The target is calcium- and integrin-binding protein 1 from Unidentata.

Target sequence: MGASGSRLPRDLLGEYQELTFLTKQEILLAHKRFSELLPKEDRDQAFTTRIPKSKILMLPELRANPFRHRICHVFSTTDDREGGLSFEDFLDMLSVFSDSATPEIKSHYAFRIFDFDDDGTLDKKDLENLVNCLTGEGEDSRLSAMEMDQLIQNILEESDIDKDGTINLSEFQHIISRSPDFTSSFKIVL

Starting minibinder sequence: PISEAFIFVKVFLFAAGSGDNKELIKYIEESLKELDEDKGSDKEKKYYMKKKLSVVLEKLKSQ

A model of the two together, with the target as the first chain:
Amino acid sequence: MGASGSRLPRDLLGEYQELTFLTKQEILLAHKRFSELLPKEDRDQAFTTRIPKSKILMLPELRANPFRHRICHVFSTTDDREGGLSFEDFLDMLSVFSDSATPEIKSHYAFRIFDFDDDGTLDKKDLENLVNCLTGEGEDSRLSAMEMDQLIQNILEESDIDKDGTINLSEFQHIISRSPDFTSSFKIVL
Amino acid sequence: PISEAFIFVKVFLFAAGSGDNKELIKYIEESLKELDEDKGSDKEKKYYMKKKLSVVLEKLKSQ
């Protein structure tokens, strides 16, 4: 029934359509791409198997993403930090990154992805990590410590309403609310 | 006046998305143009954002 063969059962497909922002065609493609990460002999186990993080990160849509490790962490439902994604975790990830997801849901997950220490706020260290992720590896593109501190201070002066030196979810969502089309910038398409 | 926090957050939102960088490059180019044209901001403050965005833009175009 659920995990039999390589085919996604119609009852389960309908359930996933109701639980996600994904179309039927997007769910079928997600199943195909997820199953392809399993060895050929294991592909009939897609619904009961977690794909390890190392294999998820090899997806072309994620390999070049500077936040790929955070994305996997945020969407994984296992307690094991080296654990990967179940098929349902994978669908939830694609659902949030789809054009059909609401601004509220996208902003919530973006905040969690950027909250590198999972403490519910974006502090100076989180902001430094964000700035450095944009340039990738390579010391030639890094700001000096003084330049970084000044950039972070400028951002906090605009966005830290309660002046506690961090950006909380409400402040983050307020910044984003000024963009009528931010949902199109936070998108992954298979 | 142009919000540096808004530019900052939106660049990260693009970067967390798909691997096609064309939209991110376009947004950064537009943001740099707006930062250059903005007379309502302290020029010293926006220098650091302009510097970082210019470095990111150069990296993206060389890929």

All structures and effects on binding are computed rather than measured, and each outcome reflects how a structure prediction model rates the interface.

## Candidate 1: F12P

F12P replaces a phenylalanine in binder helix 1 that rests against target F114, L130, V131 and L134. Checked in silico, it looks like a large downgrade from the starting design, which remains the reference. The variant cannot be placed reliably on the target. Proline probably both removes hydrophobic contact and disrupts the helix, since it cannot donate a backbone hydrogen bond.

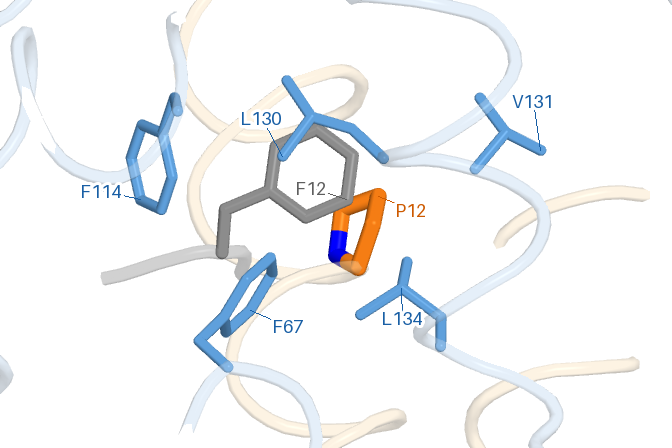
F12P, overlaid on the earlier design's pose, with the old side chain gray, the new one orange and target F67, F114, L130, V131 and L134 blue. Here and below, any dashes link polar atoms that lie close in one sampled model; the text follows the consensus of the predictions, so the two can differ.

## Candidate 2: V9F

V9F enlarges a helix 1 valine that touches target F172, I175 and I176. For this variant, predicted binding improves greatly, and it becomes the reference. The ring keeps target F172 and I175, gives up I176, and reaches L122, L127, I155 and I167. It likely fills a hydrophobic pocket that valine leaves partly empty.

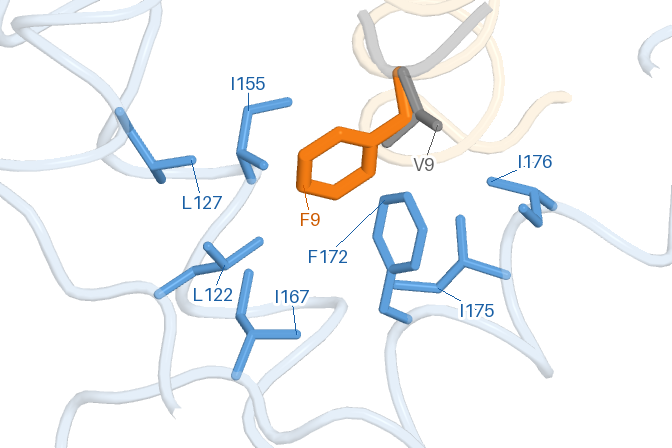
V9F among target L122, L127, I155, I167, F172, I175 and I176.

## Candidate 3: L13P

L13P alters a helix 1 leucine in contact with target I176, F182 and F186. Scoring suggests far poorer binding than the reference, and the replacement is dropped. No dependable bound arrangement emerges. As at binder position 12, a distorted helix and lost nonpolar contact are both plausible causes.

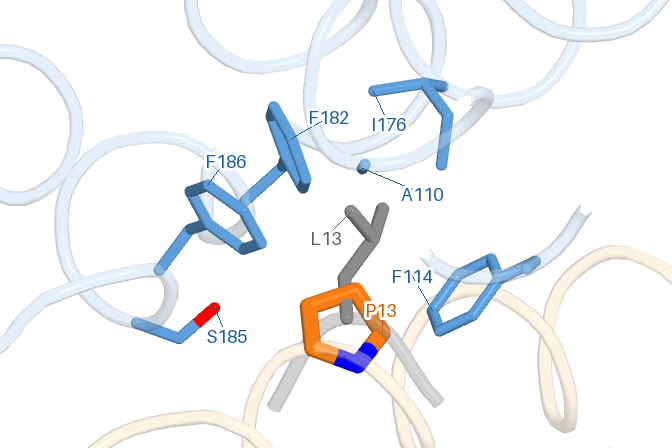
L13P with target F114, I176, F182 and F186.

## Candidate 4: F6L

F6L trims a ring early in helix 1 that lies against target I175, I176, R178 and S179. The sequence containing it is predicted to bind more tightly and becomes the reference, with V9F retained. Leucine keeps these contacts except R178. Binder K10 also gains a hydrogen bond to target S179 and a salt bridge to target D181. The smaller side chain may let the helix settle more comfortably on this surface.

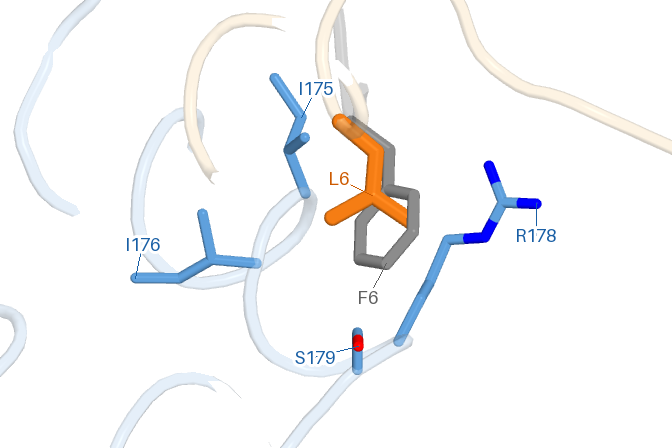
F6L beside target I175, I176, R178 and S179.

## Candidate 5: F12L

F12L puts leucine in place of the binder ring that meets target F114, L130, V131 and L134. Introduced into the reference, it is a predicted setback for binding and is not kept. Leucine loses target V131 and picks up F67. It preserves the helix-friendly, nonpolar character that may explain a milder penalty than proline's, but probably fills the site less well than phenylalanine.

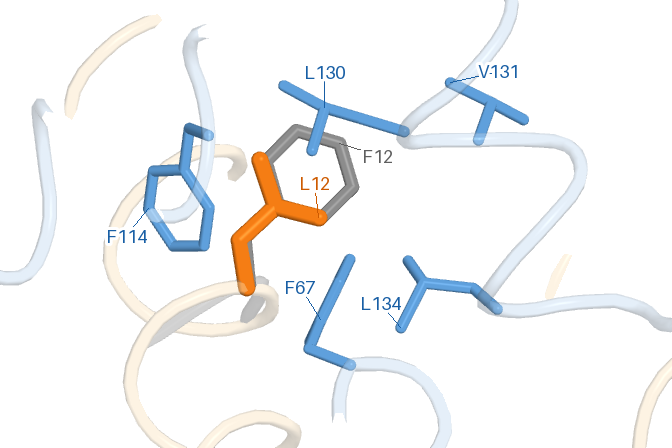
F12L among target F67, F114, L130, V131 and L134.

## Candidate 6: L13N

L13N substitutes a polar amide for the binder leucine lying against target F114, I176, F182 and F186. The computational call is that binding is sharply down, so leucine stays. The model finds no trustworthy placement for the variant. Because the two side chains are similar in size, the likely cost is burying an amide among nonpolar residues, perhaps compounded by asparagine's weak preference for helices.

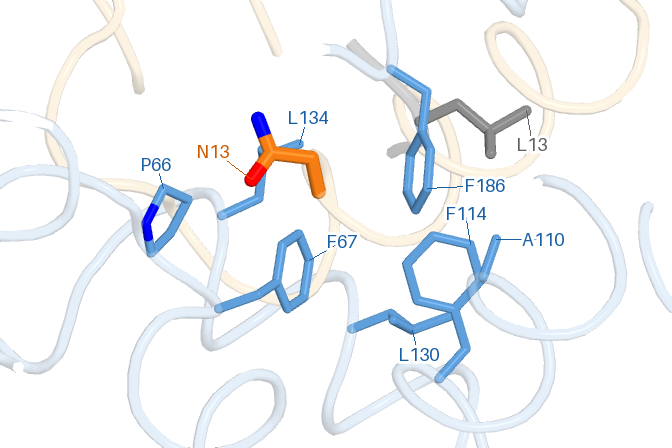
L13N, overlaid on the earlier design's pose, with target F67, F114, L130, L134 and F186.

## Candidate 7: F9R

F9R exchanges the binder ring surrounded by target L122, L127, I155, I167, F172 and I175 for arginine. In silico, this looks like a severe downgrade, and the reference stands. The variant's position on the target is uncertain. Arginine supplies bulk, but its charged end is probably costly to remove from water in so hydrophobic a pocket.

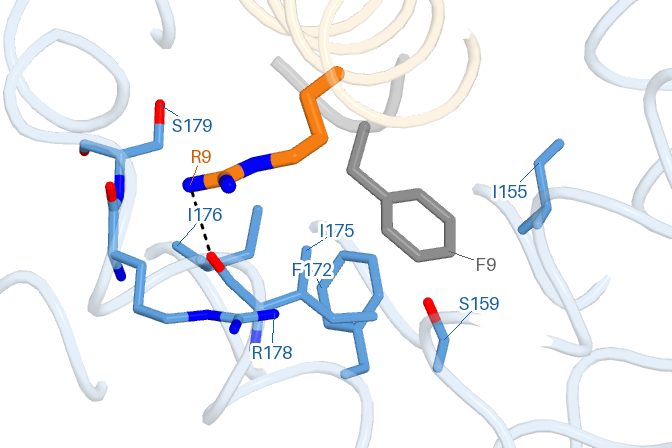
F9R with target I155, S159, F172, I175 and I176.

## Candidate 8: L6N

L6N changes the binder leucine that touches target I175, I176 and S179. For this variant, predicted binding is about unchanged, and the reference keeps leucine. Asparagine trades those contacts for a hydrogen bond to the backbone of target I175. That a polar residue does as well suggests the benefit of F6L comes from shedding the ring more than from leucine's hydrophobicity.

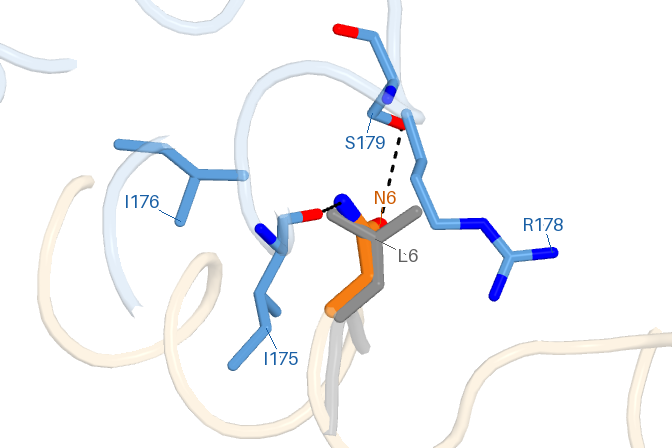
L6N beside target I175, I176, R178 and S179.

## Candidate 9: E4T

E4T replaces a glutamate at the start of helix 1 that hydrogen bonds to target N154 and, through its backbone, to target E158. Scoring suggests essentially unchanged binding, and the replacement is not adopted. Threonine retains the backbone bond and directs its side chain to E158 instead of N154, so one polar contact apparently offsets the other.

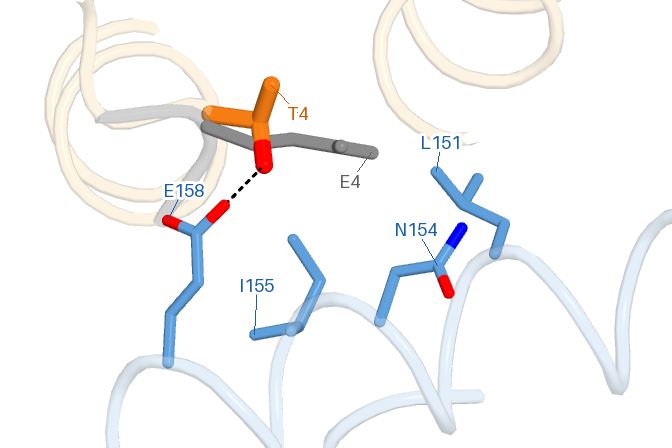
E4T near target L151, N154, I155 and E158.

## Candidate 10: Q63F

Q63F changes the binder's last residue, which hydrogen bonds to the backbone of target T135. The resulting sequence is expected to bind about as tightly as the reference, which is retained. Phenylalanine leans on T135 without the hydrogen bond. A chain end may be too mobile for either contact to matter much.

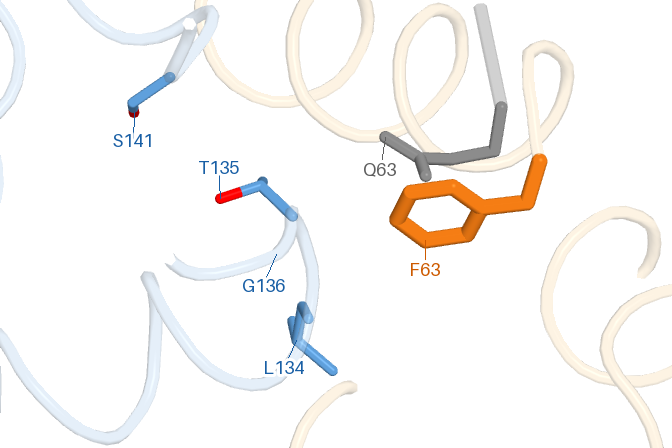
Q63F near target L134, T135, G136 and S141.

## Candidate 11: A5N

A5N enlarges a helix 1 alanine that sits against target E158 and I175 and hydrogen bonds to E158 through its backbone. In this binder, it is a major predicted setback and is discarded. Asparagine forms hydrogen bonds to target E158 and the backbone of N154, but loses I175. The backbone bonds from binder positions 4 and 5 to target E158 disappear, as does the bond from binder K10 to target S179. The larger residue probably prevents the helix from seating closely, which its new hydrogen bonds do not repay.

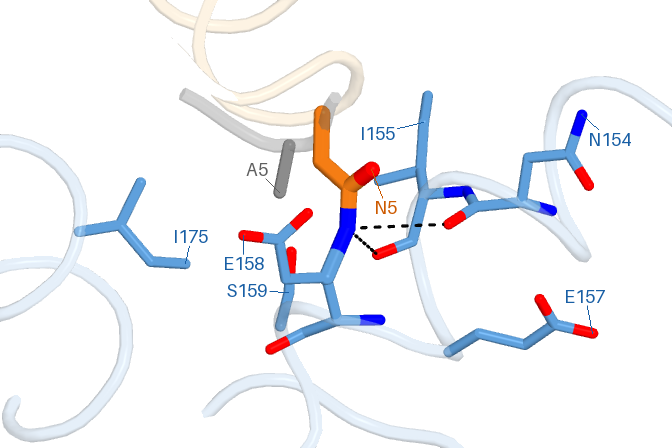
A5N with target N154, I155, E158 and I175.

## Candidate 12: F8E

F8E places an acid where a helix 1 phenylalanine contacts target L151 and I155. The call from the model is that binding falls steeply, so the reference is unchanged. Glutamate touches the same residues, while binder K10 loses its hydrogen bond to target S179. The likely problem is a negative charge held against nonpolar side chains.

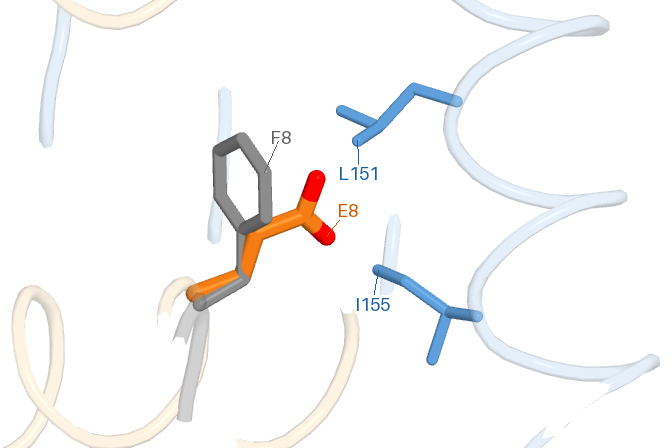
F8E beside target L151 and I155.

## Candidate 13: F14Q

F14Q replaces a helix 1 phenylalanine whose only target contact is S185. Checked computationally, it looks like a wash and is not carried forward. Glutamine also touches S185. This position seems to lie at the rim of the interface, where a ring offers little advantage against a small polar neighbor.

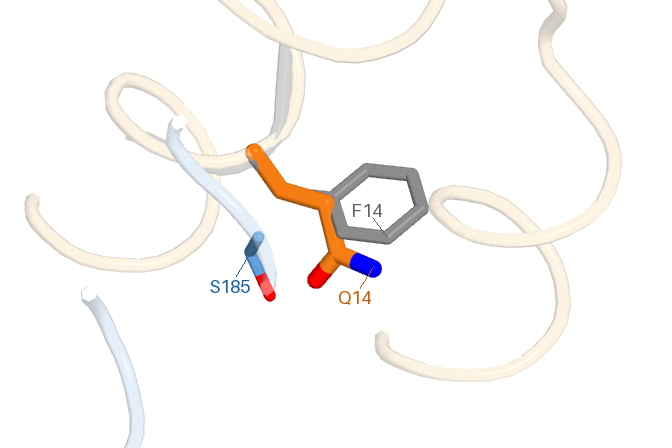
F14Q beside target S185.

## Candidate 14: A15V

A15V adds bulk to a helix 1 alanine next to target F67. For this variant, modelled binding stays about level, and alanine is retained. Valine keeps target F67 and also reaches P66 and L134. The added contacts bring no evident benefit, possibly because valine suits a helix less well than alanine does.

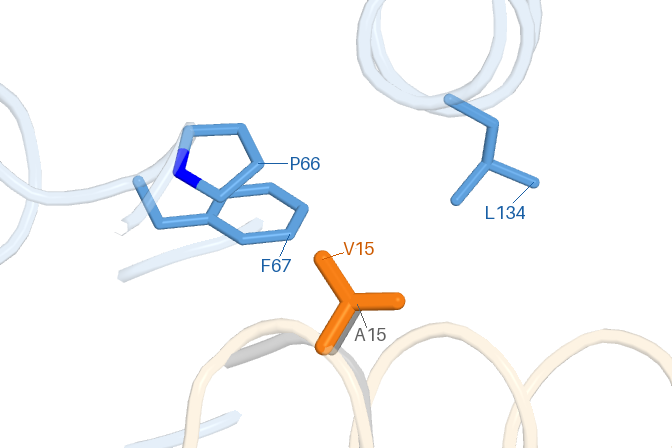
A15V with target P66, F67 and L134.

## Candidate 15: F9E

F9E introduces glutamate in place of the binder ring enclosed by target L122, L127, I155, I167, F172 and I175. Scoring predicts much poorer binding, and phenylalanine stays. The complex cannot be modelled with confidence. Together with F9R, this suggests that the pocket disfavors charge of either sign.

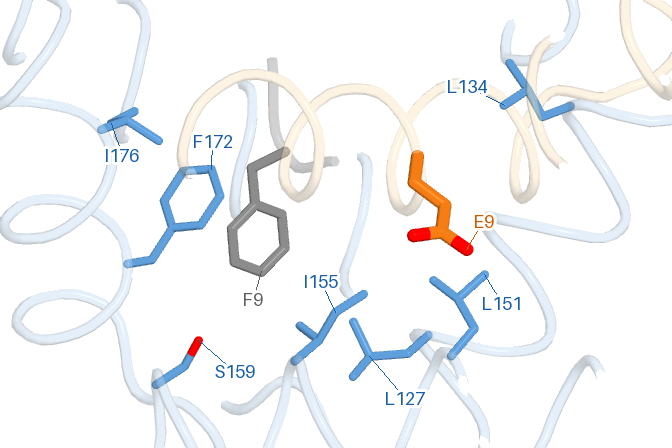
F9E, overlaid on the earlier design's pose, with target L127, I155, F172 and I176.

## Candidate 16: K52F

K52F replaces a lysine in binder helix 3 that touches target L151. The sequence containing it is predicted to bind more tightly and becomes the reference, carrying F6L and V9F forward. Phenylalanine keeps target L151 and adds V131 and T135. Nearby, binder K45 gains a salt bridge to target E157, binder Y47 a hydrogen bond to target E147, and binder Y48 a contact with target M146. A ring probably suits this largely nonpolar patch better than lysine does, and may help seat helix 3.

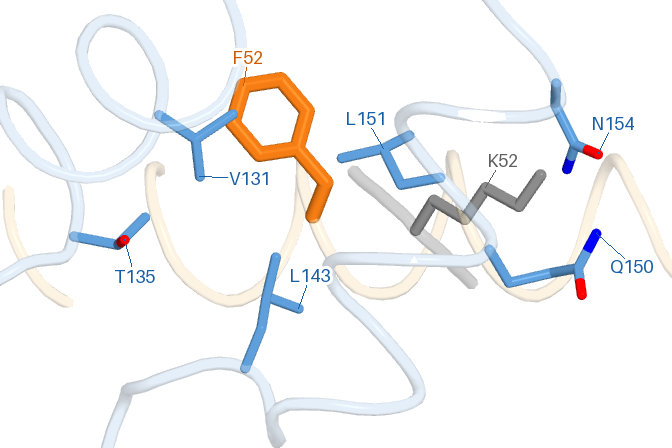
K52F among target V131, T135, L143 and L151.

## Candidate 17: F8L

F8L shrinks the helix 1 side chain that now meets target V131, L151 and I155. Introduced into the reference, it is predicted to be neutral for binding and is not adopted. Leucine retains only I155 of those partners. Set against F8E, tested before K52F was present, this suggests that nonpolar character matters more here than the ring itself.

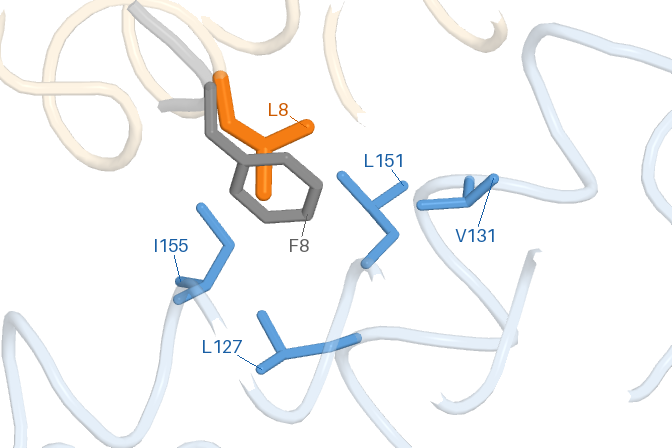
F8L with target L127, V131, L151 and I155.

## Final design and target preferences

The best design combines F6L, V9F and K52F. Its predicted binding is far better than that of the starting design, and its interface is modelled with confidence.

Final sequence: PISEALIFFKVFLFAAGSGDNKELIKYIEESLKELDEDKGSDKEKKYYMKKFLSVVLEKLKSQ

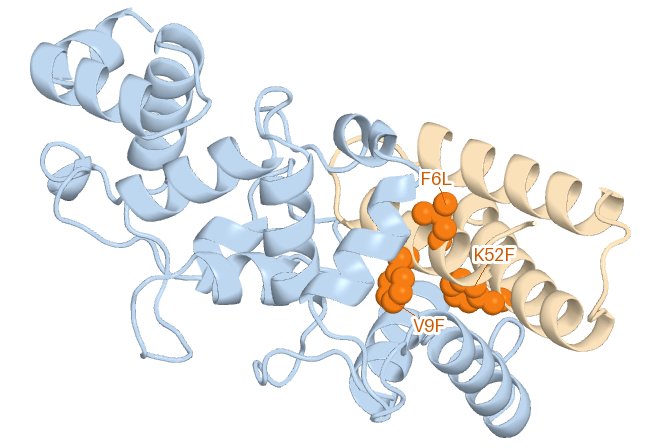
The final complex, with the target pale blue, the binder pale orange and the side chains changed by F6L, V9F and K52F as orange spheres.

The predictions favor a binder that presents an intact, hydrophobic helix 1 to this target. Binder positions 9, 12 and 13 form the core. Phenylalanine is strongly preferred at 9, in the pocket around target L127, I167 and F172. It also outperforms leucine at 12, against target F114 and L130, while leucine is the best residue tried at 13. Binder position 8 needs a nonpolar side chain, either phenylalanine or leucine. On helix 3, phenylalanine at 52 extends the hydrophobic contact over target V131, T135 and L151.

Near the start of helix 1, the predictions favor less bulk: alanine at binder position 5, close against target E158, and a medium-sized leucine or asparagine at 6. Binder positions 4, 14, 15 and 63 tolerate the replacements tried without gaining from them. The changes to avoid are proline at 12 or 13, charge at 9, an acid at 8, and asparagine at 5 or 13.